# Mutating a minibinder against an anaerobic benzoate catabolism regulator

A histidine near the target's C-terminus, able both to pack and to hydrogen-bond, stands out in a site rich in leucines. The target is the anaerobic benzoate catabolism transcriptional regulator of Posidoniimonas corsicana, possibly a single domain of it.

Target sequence: MMTTFDHQAFDARLGEQLRLARKKRGITKSGLAAGLQLPLTARQLEQIERGDASLSAVHLVQIVQRLDLPLALLLGRVLLDARLDESELAEAWQRLDGPARSRLRRLVCHVADGDAIESA

The binder has 66 residues and two helices, and starts as: PSPRTRRLLREAPRALARLTRAAQDTDREIERVRSGESTQAALQRAMRVVDKRLYEYVGVLAELLS

Co-folded model of the target and the binder:
């Protein structure tokens, strides 16, 4: 079953995951936004994190590089059940033995940069 | 694994590699624009390739999860 991407739902989940990752690392919106190779304003980043604006693919790649966040792990979290909270998602990643999650984990470990996608 | 799953597992690394290359090309294009060796139009074209490759990769992952 191939589903059409709901870009609004994808943008909202992506923004939320980026916000959580940024906050966990203690980086301010203005610090992250100004530090990108193609800078954003803090307001633009805020809108992206809330799902109120779309993030370009270039900015996504620059953000995950600056946050040292594996792109495949981020996308896996975005594509899993949107009803999971951060704690449940983190626990689910540690226990990736469900059929869909196991396929994703194997894919991500095999595909990403050829090495472990989990960093400490 | 099914033939569909085997195809997607082969496609995923290719899609990620294409995305990675497009992002690297865009980084180089940014530098070339800053040095006056390229144009904003060329940079915008490179950025559109990154968009295309991202959605291709996301589509493969979404299909594997479905």
């Amino acid at each position: 079953m191939m589903t059409t991407f709901d870009h609004q739902a994808f943008d909202a989940r992506l923004g939320e995951q980026l916000r959580l990752a940024r906050k966990k690392r203690g980086i301010t919106k203005s610090g992250l936004a100004a530090g990108l190779q193609l800078p954003l304003t803090a307001r633009q980043l805020e809108q992206i994190e809330r799902g109120d604006a779309s993030l370009s693919a270039v900015h996504l790649v620059q953000i995950v590089q600056r946050l040292d966040l594996p792109l495949a792990l981020l996308l896996g979290r975005v594509l899993l059940d949107a009803r999971l909270d951060e704690s449940e998602l983190a626990e689910a990643w540690q226990r990736l033995d469900g059929p869909a999650r196991s396929r994703l984990r194997r894919l991500v470990c095999h595909v990403a940069d050829g090495d472990a996608i989990e960093s400490a | 694994p099914s033939p569909r799953t085997r195809r997607l597992l082969r496609e995923a690394p290719r899609a990620l590699a294409r995305l990675t290359r497009a992002a690297q090309d865009t980084d180089r294009e940014i530098e070339r624009v800053r040095s006056g060796e390229s144009t904003q139009a060329a940079l915008q074209r490179a950025m559109r390739v990154v968009d295309k490759r991202l959605y291709e990769y996301v589509g493969v992952l979404a299909e594997l999860l479905s």

All structures and outcomes here are computed, with each verdict resting on a score for the modelled interface and none on an experiment. Each trial mutates the working design, the best so far, and is compared with it.

## Trial 1: D27N+A62Q

D27N+A62Q is inferior by the score and is dropped. Neither the starting design nor this variant is placed reliably on the target, so contacts cannot explain the difference.

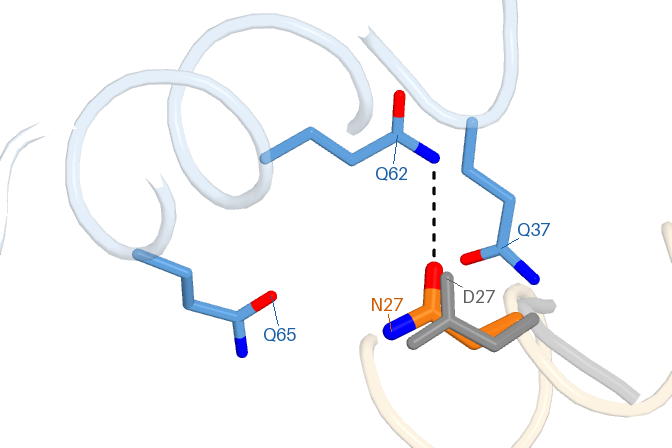
Binder D27N, with the old side chain gray, the new one orange, and target Q37, Q62 and Q65 blue. These views use one predicted model apiece and draw its polar contacts as dashes; the text goes by what most predictions agree on, which may be fewer bonds.

## Trial 2: P13A+D27N+M47R

P13A+D27N+M47R is disfavored by the calculation. With mutations in both helices, the binding mode is still uncertain and offers no explanation. The starting design stays.

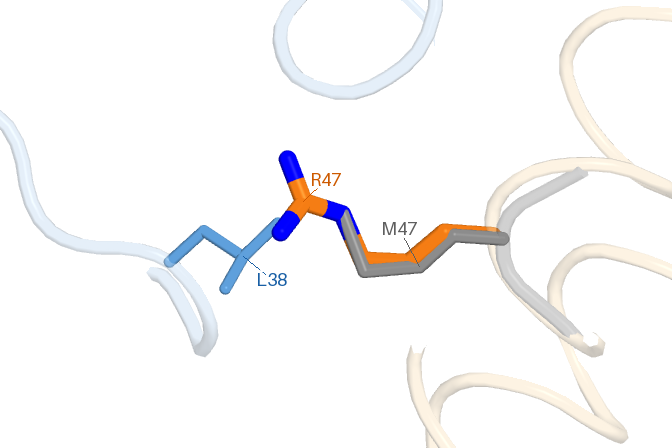
Binder M47R near target L38, with the old binder overlaid on the new pose.

## Trial 3: L54F+A62Q

L54F+A62Q improves predicted binding and becomes the working design. A defined pose appears: on helix 2, binder F54 nestles among target F10, A57, L60 and L75, while binder Q62 rests against target L79. The aromatic ring plausibly fills this hydrophobic patch better than leucine, though neither mutation is tested alone.

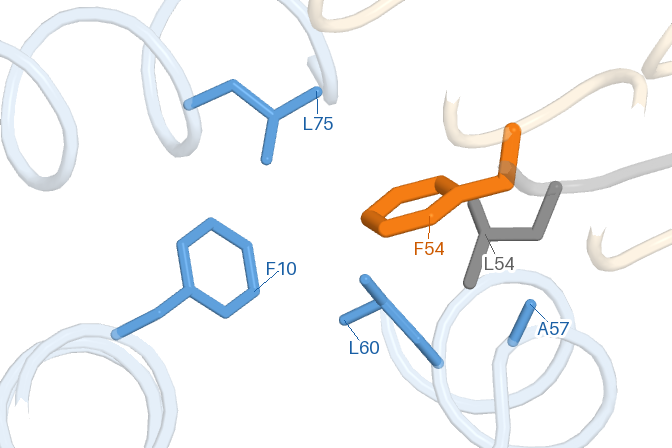
Binder L54F with target F10, A57, L60 and L75.

## Trial 4: I30V+D51E

With I30V+D51E, predicted affinity falls sharply, and the pair is rejected. In the working design, binder I30 lies against target Q37 and L38, and binder D51 grazes target A57. The variant has no dependable pose. Valine may be too short for its patch, or glutamate too long for its space.

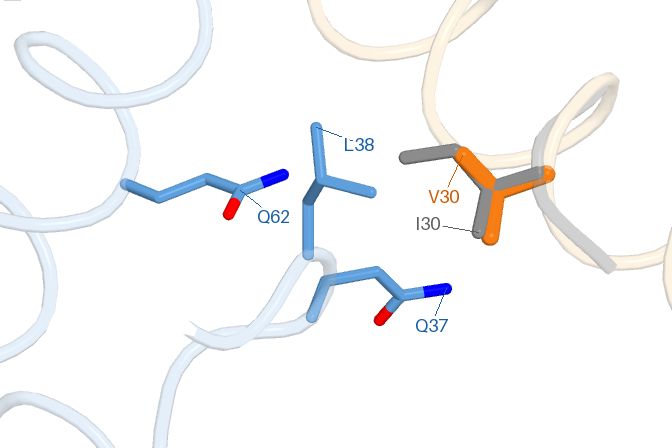
Binder I30V, overlaid on the earlier pose, with target Q37, L38 and Q62.

## Trial 5: L9Q+D27N

L9Q+D27N is far superior by the score and is carried forward. Binder N27 keeps the aspartate's packing and backbone hydrogen bond with target Q37, and adds a hydrogen bond to target Q62. Binder L9 lay against target A100, whereas Q9 only brushes target R106.

The pose also shifts. Binder A12 now meets target H110, binder Y57 hydrogen-bonds to that histidine, and the backbone of binder L64 bonds to target R106, while binder V58 leaves target L75. An amide can both donate and accept hydrogen bonds, which may suit the target's glutamines. Still, D27N also appears in the losing trials 1 and 2, so any benefit seems to depend on context.

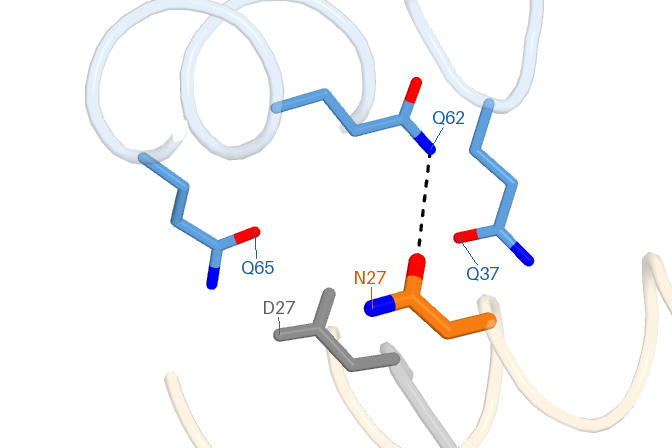
Binder D27N with target Q37, Q62 and Q65.

## Trial 6: F54I+Q62W

F54I+Q62W gives a much poorer predicted binder and is discarded. Binder F54 sat in the patch around target F10, and binder Q62 on target L79, but no clear pose survives. Isoleucine may underfill the patch, and tryptophan may crowd the leucine.

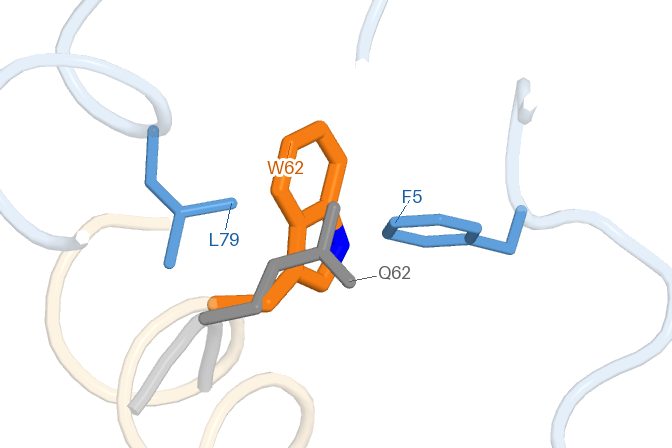
Binder Q62W, overlaid on the earlier pose, with target F5 and L79.

## Trial 7: N27E+E63W

N27E+E63W greatly reduces predicted binding, so the working design stands. Binder N27 bonded to target Q37 and Q62, binder E63 had no lasting contact, and the variant cannot be placed reliably. Glutamate's extra length and inability to donate a side-chain hydrogen bond could be responsible, although the tryptophan may contribute.

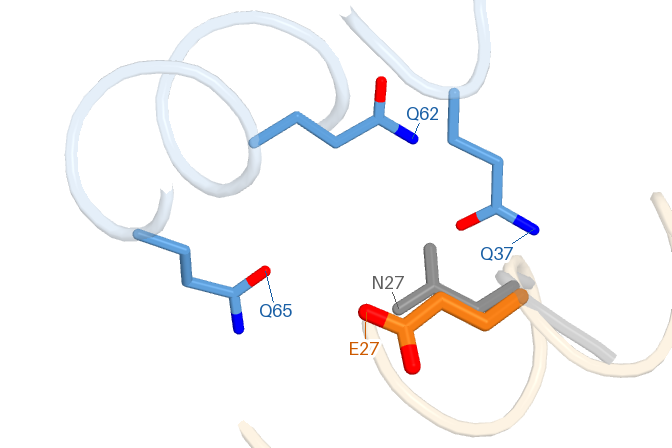
Binder N27E, overlaid on the earlier pose, with target Q37, Q62 and Q65.

## Trial 8: A12L+A23S+D51E

A12L+A23S+D51E is strongly disfavored by the calculation and is not kept. In the working design, binder A12 and A23 fit against target H110 and V61 respectively, and binder D51 hydrogen-bonds to the backbone of target A57. The pose now becomes uncertain. Bulk beside the histidine, a hydroxyl against the valine or a displaced carboxylate could each be the cause.

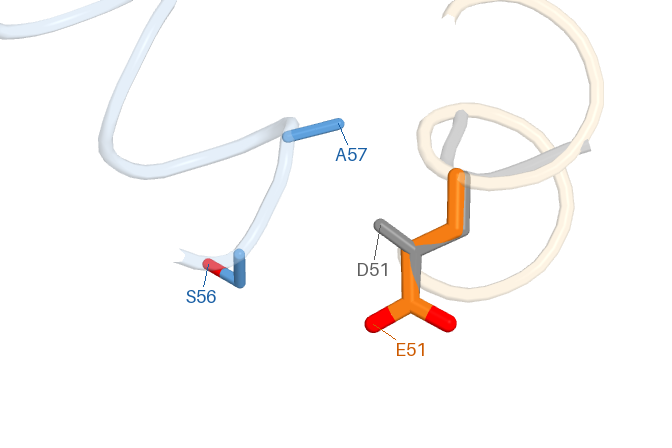
Binder D51E, overlaid on the earlier pose, with target S56 and A57.

## Trial 9: D51S+L61F

D51S+L61F is far inferior by the score and is set aside. Binder D51 held the backbone of target A57, and binder L61 lay among target L75, L79 and H110. The variant has no settled placement, perhaps because serine cannot reach that backbone or the ring overfills the leucine's space.

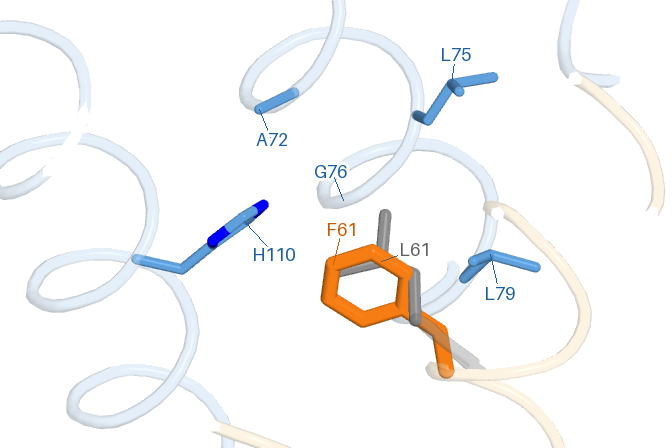
Binder L61F, overlaid on the earlier pose, with target L75, L79 and H110.

## Trial 10: F54L+Y57S

After F54L+Y57S, predicted affinity falls steeply, and both aromatics are retained. Binder F54 occupied the hydrophobic patch, while binder Y57 leaned on target L75 and H110 and hydrogen-bonded to the histidine. Shrinking both probably removes too much buried surface, and no trustworthy pose remains.

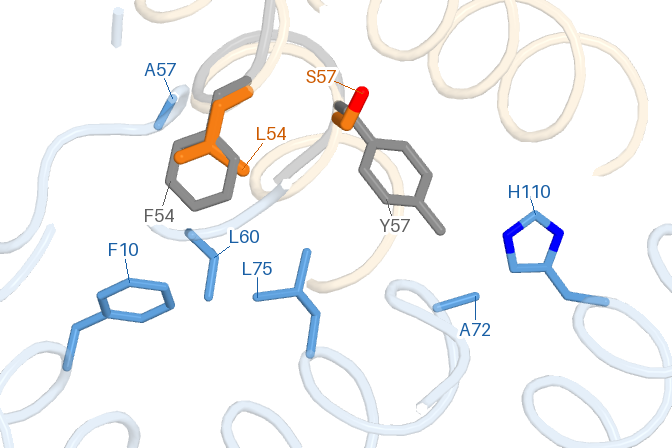
Binder F54L+Y57S, overlaid on the earlier pose, with target F10, A57, L60, L75 and H110.

## Trial 11: N27R+Q62L+S66Y

N27R+Q62L+S66Y makes a far poorer predicted binder and is dropped. Binder N27 engaged the target's glutamines, binder Q62 touched target L79, and the backbone of binder S66, in the terminal loop, bonded to target R106. The variant's binding mode is unresolved. Arginine may overshoot the glutamines, but its effect cannot be separated from the others.

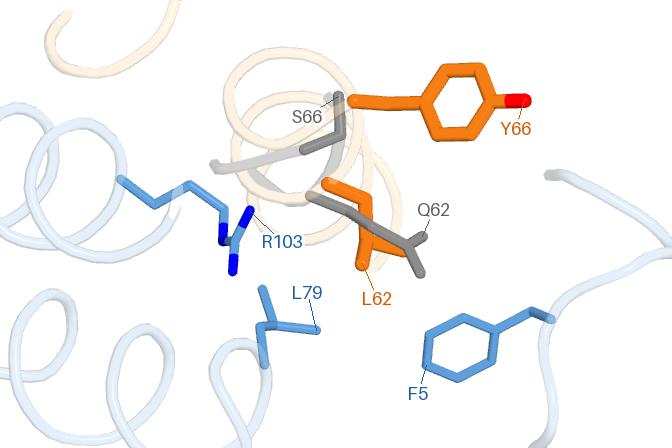
Binder Q62L+S66Y, overlaid on the earlier pose, with target F5, L79 and R103.

## Trial 12: P13E+A17S+V58F

For P13E+A17S+V58F, predicted binding is severely reduced, and the working design stays. Binder P13 skimmed target H110, binder A17 had no regular partner, and binder V58 was tucked against target F5 and F10. No convincing pose results, possibly because another ring cannot fit beside those phenylalanines.

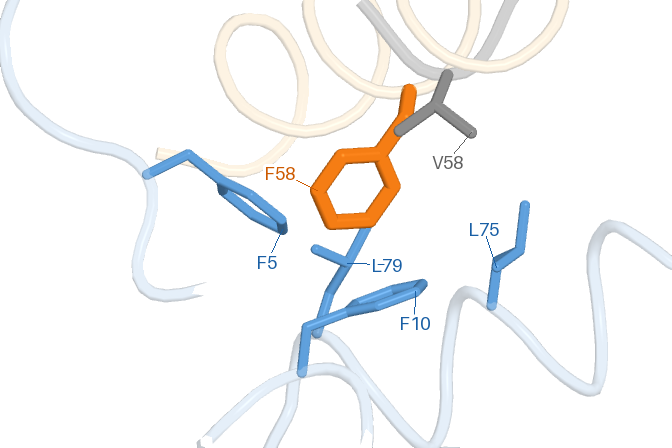
Binder V58F with target F5, F10, L75 and L79.

## Trial 13: P13A+L16Q+R34H

P13A+L16Q+R34H leaves predicted binding essentially unchanged and is not adopted. Binder A13 grazes target H110 as the proline did. Binder Q16 settles against that histidine, where L16 only brushed it and target L71, and binder T5 gains contact with target R106. Binder H34, however, loses the arginine's hydrogen bond to the backbone of target Q37. The gains and the loss may cancel.

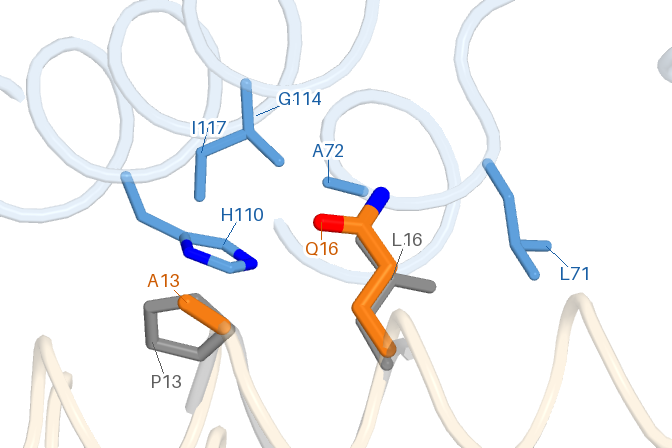
Binder P13A+L16Q with target L71, A72, H110, G114 and I117.

## Trial 14: P13A+R21Q+E29L

P13A+R21Q+E29L is favored by the calculation and becomes the working design. The contacts do not explain why. Binder position 13 still just skims target H110, binder positions 21 and 29 have no persistent partner before or after, and binder L65 loses its packing against target R106. Removing a proline may steady helix 1, although P13A brings no net gain in the other combinations tried.

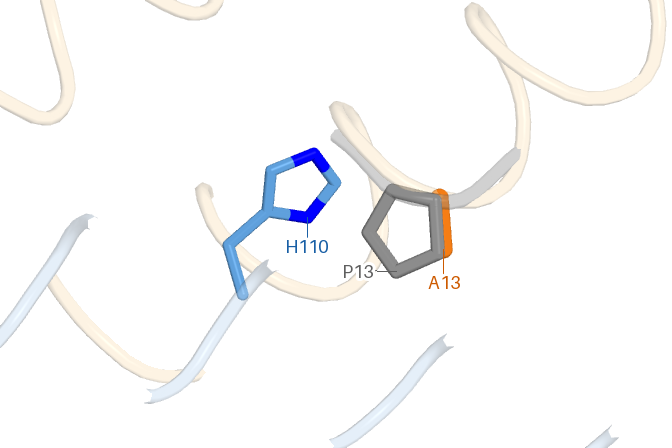
Binder P13A with target H110.

## Trial 15: L61I+Q62M+L65V

L61I+Q62M+L65V is much inferior by the score and is rejected. Binder I61 keeps target L75 and L79 and adds L107, but binder M62 holds only target L79, losing F5. Binder V65 retains target L107 and gains a backbone hydrogen bond to target R103, while giving up target L79 and L80. Binder V58 also parts from target F5 and F10. The lost hydrophobic packing probably outweighs the additions.

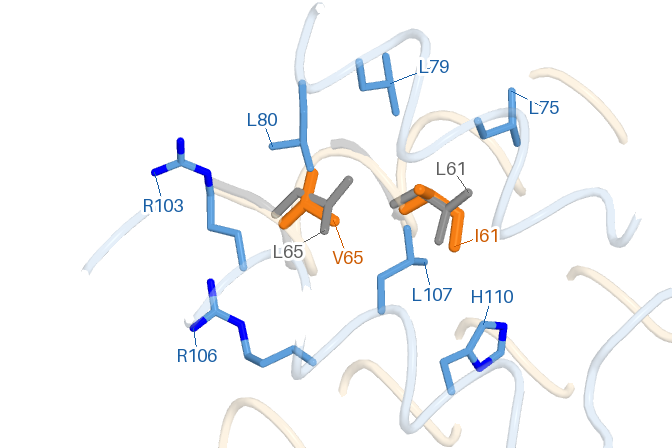
Binder L61I+L65V with target L75, L79, L80, R103 and L107.

## Trial 16: I30A+Y57F

I30A+Y57F is heavily disfavored by the calculation and is discarded. Binder I30 covered target Q37 and L38, while binder Y57 lay against target L71 and L75 and hydrogen-bonded to target H110. The variant lacks a reliable pose, which could reflect alanine's short reach, the missing tyrosine hydroxyl, or both.

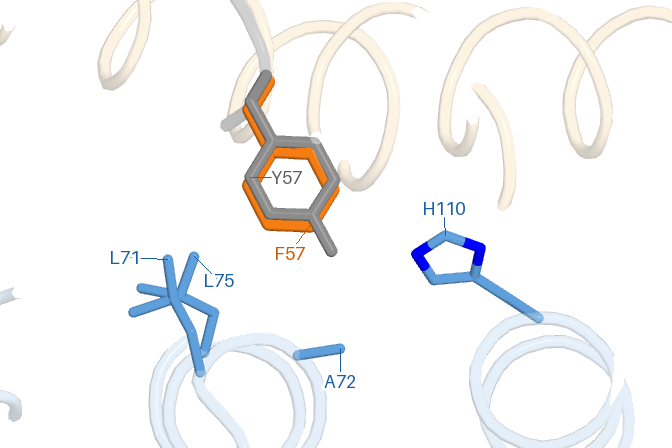
Binder Y57F, overlaid on the earlier pose, with target L71, L75 and H110.

## The combined design: L9Q+P13A+R21Q+D27N+E29L+L54F+A62Q

The best design overall comes from trial 14 and includes the mutations from trials 3 and 5. It is a far better predicted binder than the start, with a confidently modelled interface.

Its sequence: PSPRTRRLQREAARALARLTQAAQDTNRLIERVRSGESTQAALQRAMRVVDKRFYEYVGVLQELLS

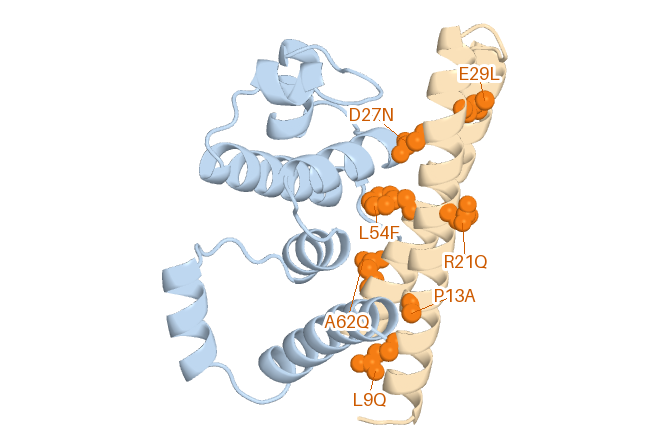
The whole final complex, with the target pale blue, the binder pale orange and the side chains that differ from the start as orange spheres.

## What this target wants from a binder

The predictions favor a closely fitted hydrophobic face on binder helix 2. Binder F54 supplies an aromatic ring for target F10, A57, L60 and L75, and binder Y57 combines packing with a hydrogen bond to target H110. Binder V58 offers a compact side chain to target F5 and F10, while binder L61, Q62 and L65 gather around target L79.

Around that core, the predictions favor short polar side chains: binder N27 at target Q37 and Q62, and binder D51 at the backbone of target A57. Binder I30 covers target Q37 and L38, and the small binder A12 and A23 sit against target H110 and V61.

The calculation disfavors combinations that remove the ring at binder position 54 or the phenolic hydroxyl at 57, shorten 30 or 65, add bulk at 12, 58 or 61, put a long charged residue at 27, or replace D51 or Q62. Because every trial changes several residues, these preferences are inferences and not isolated effects.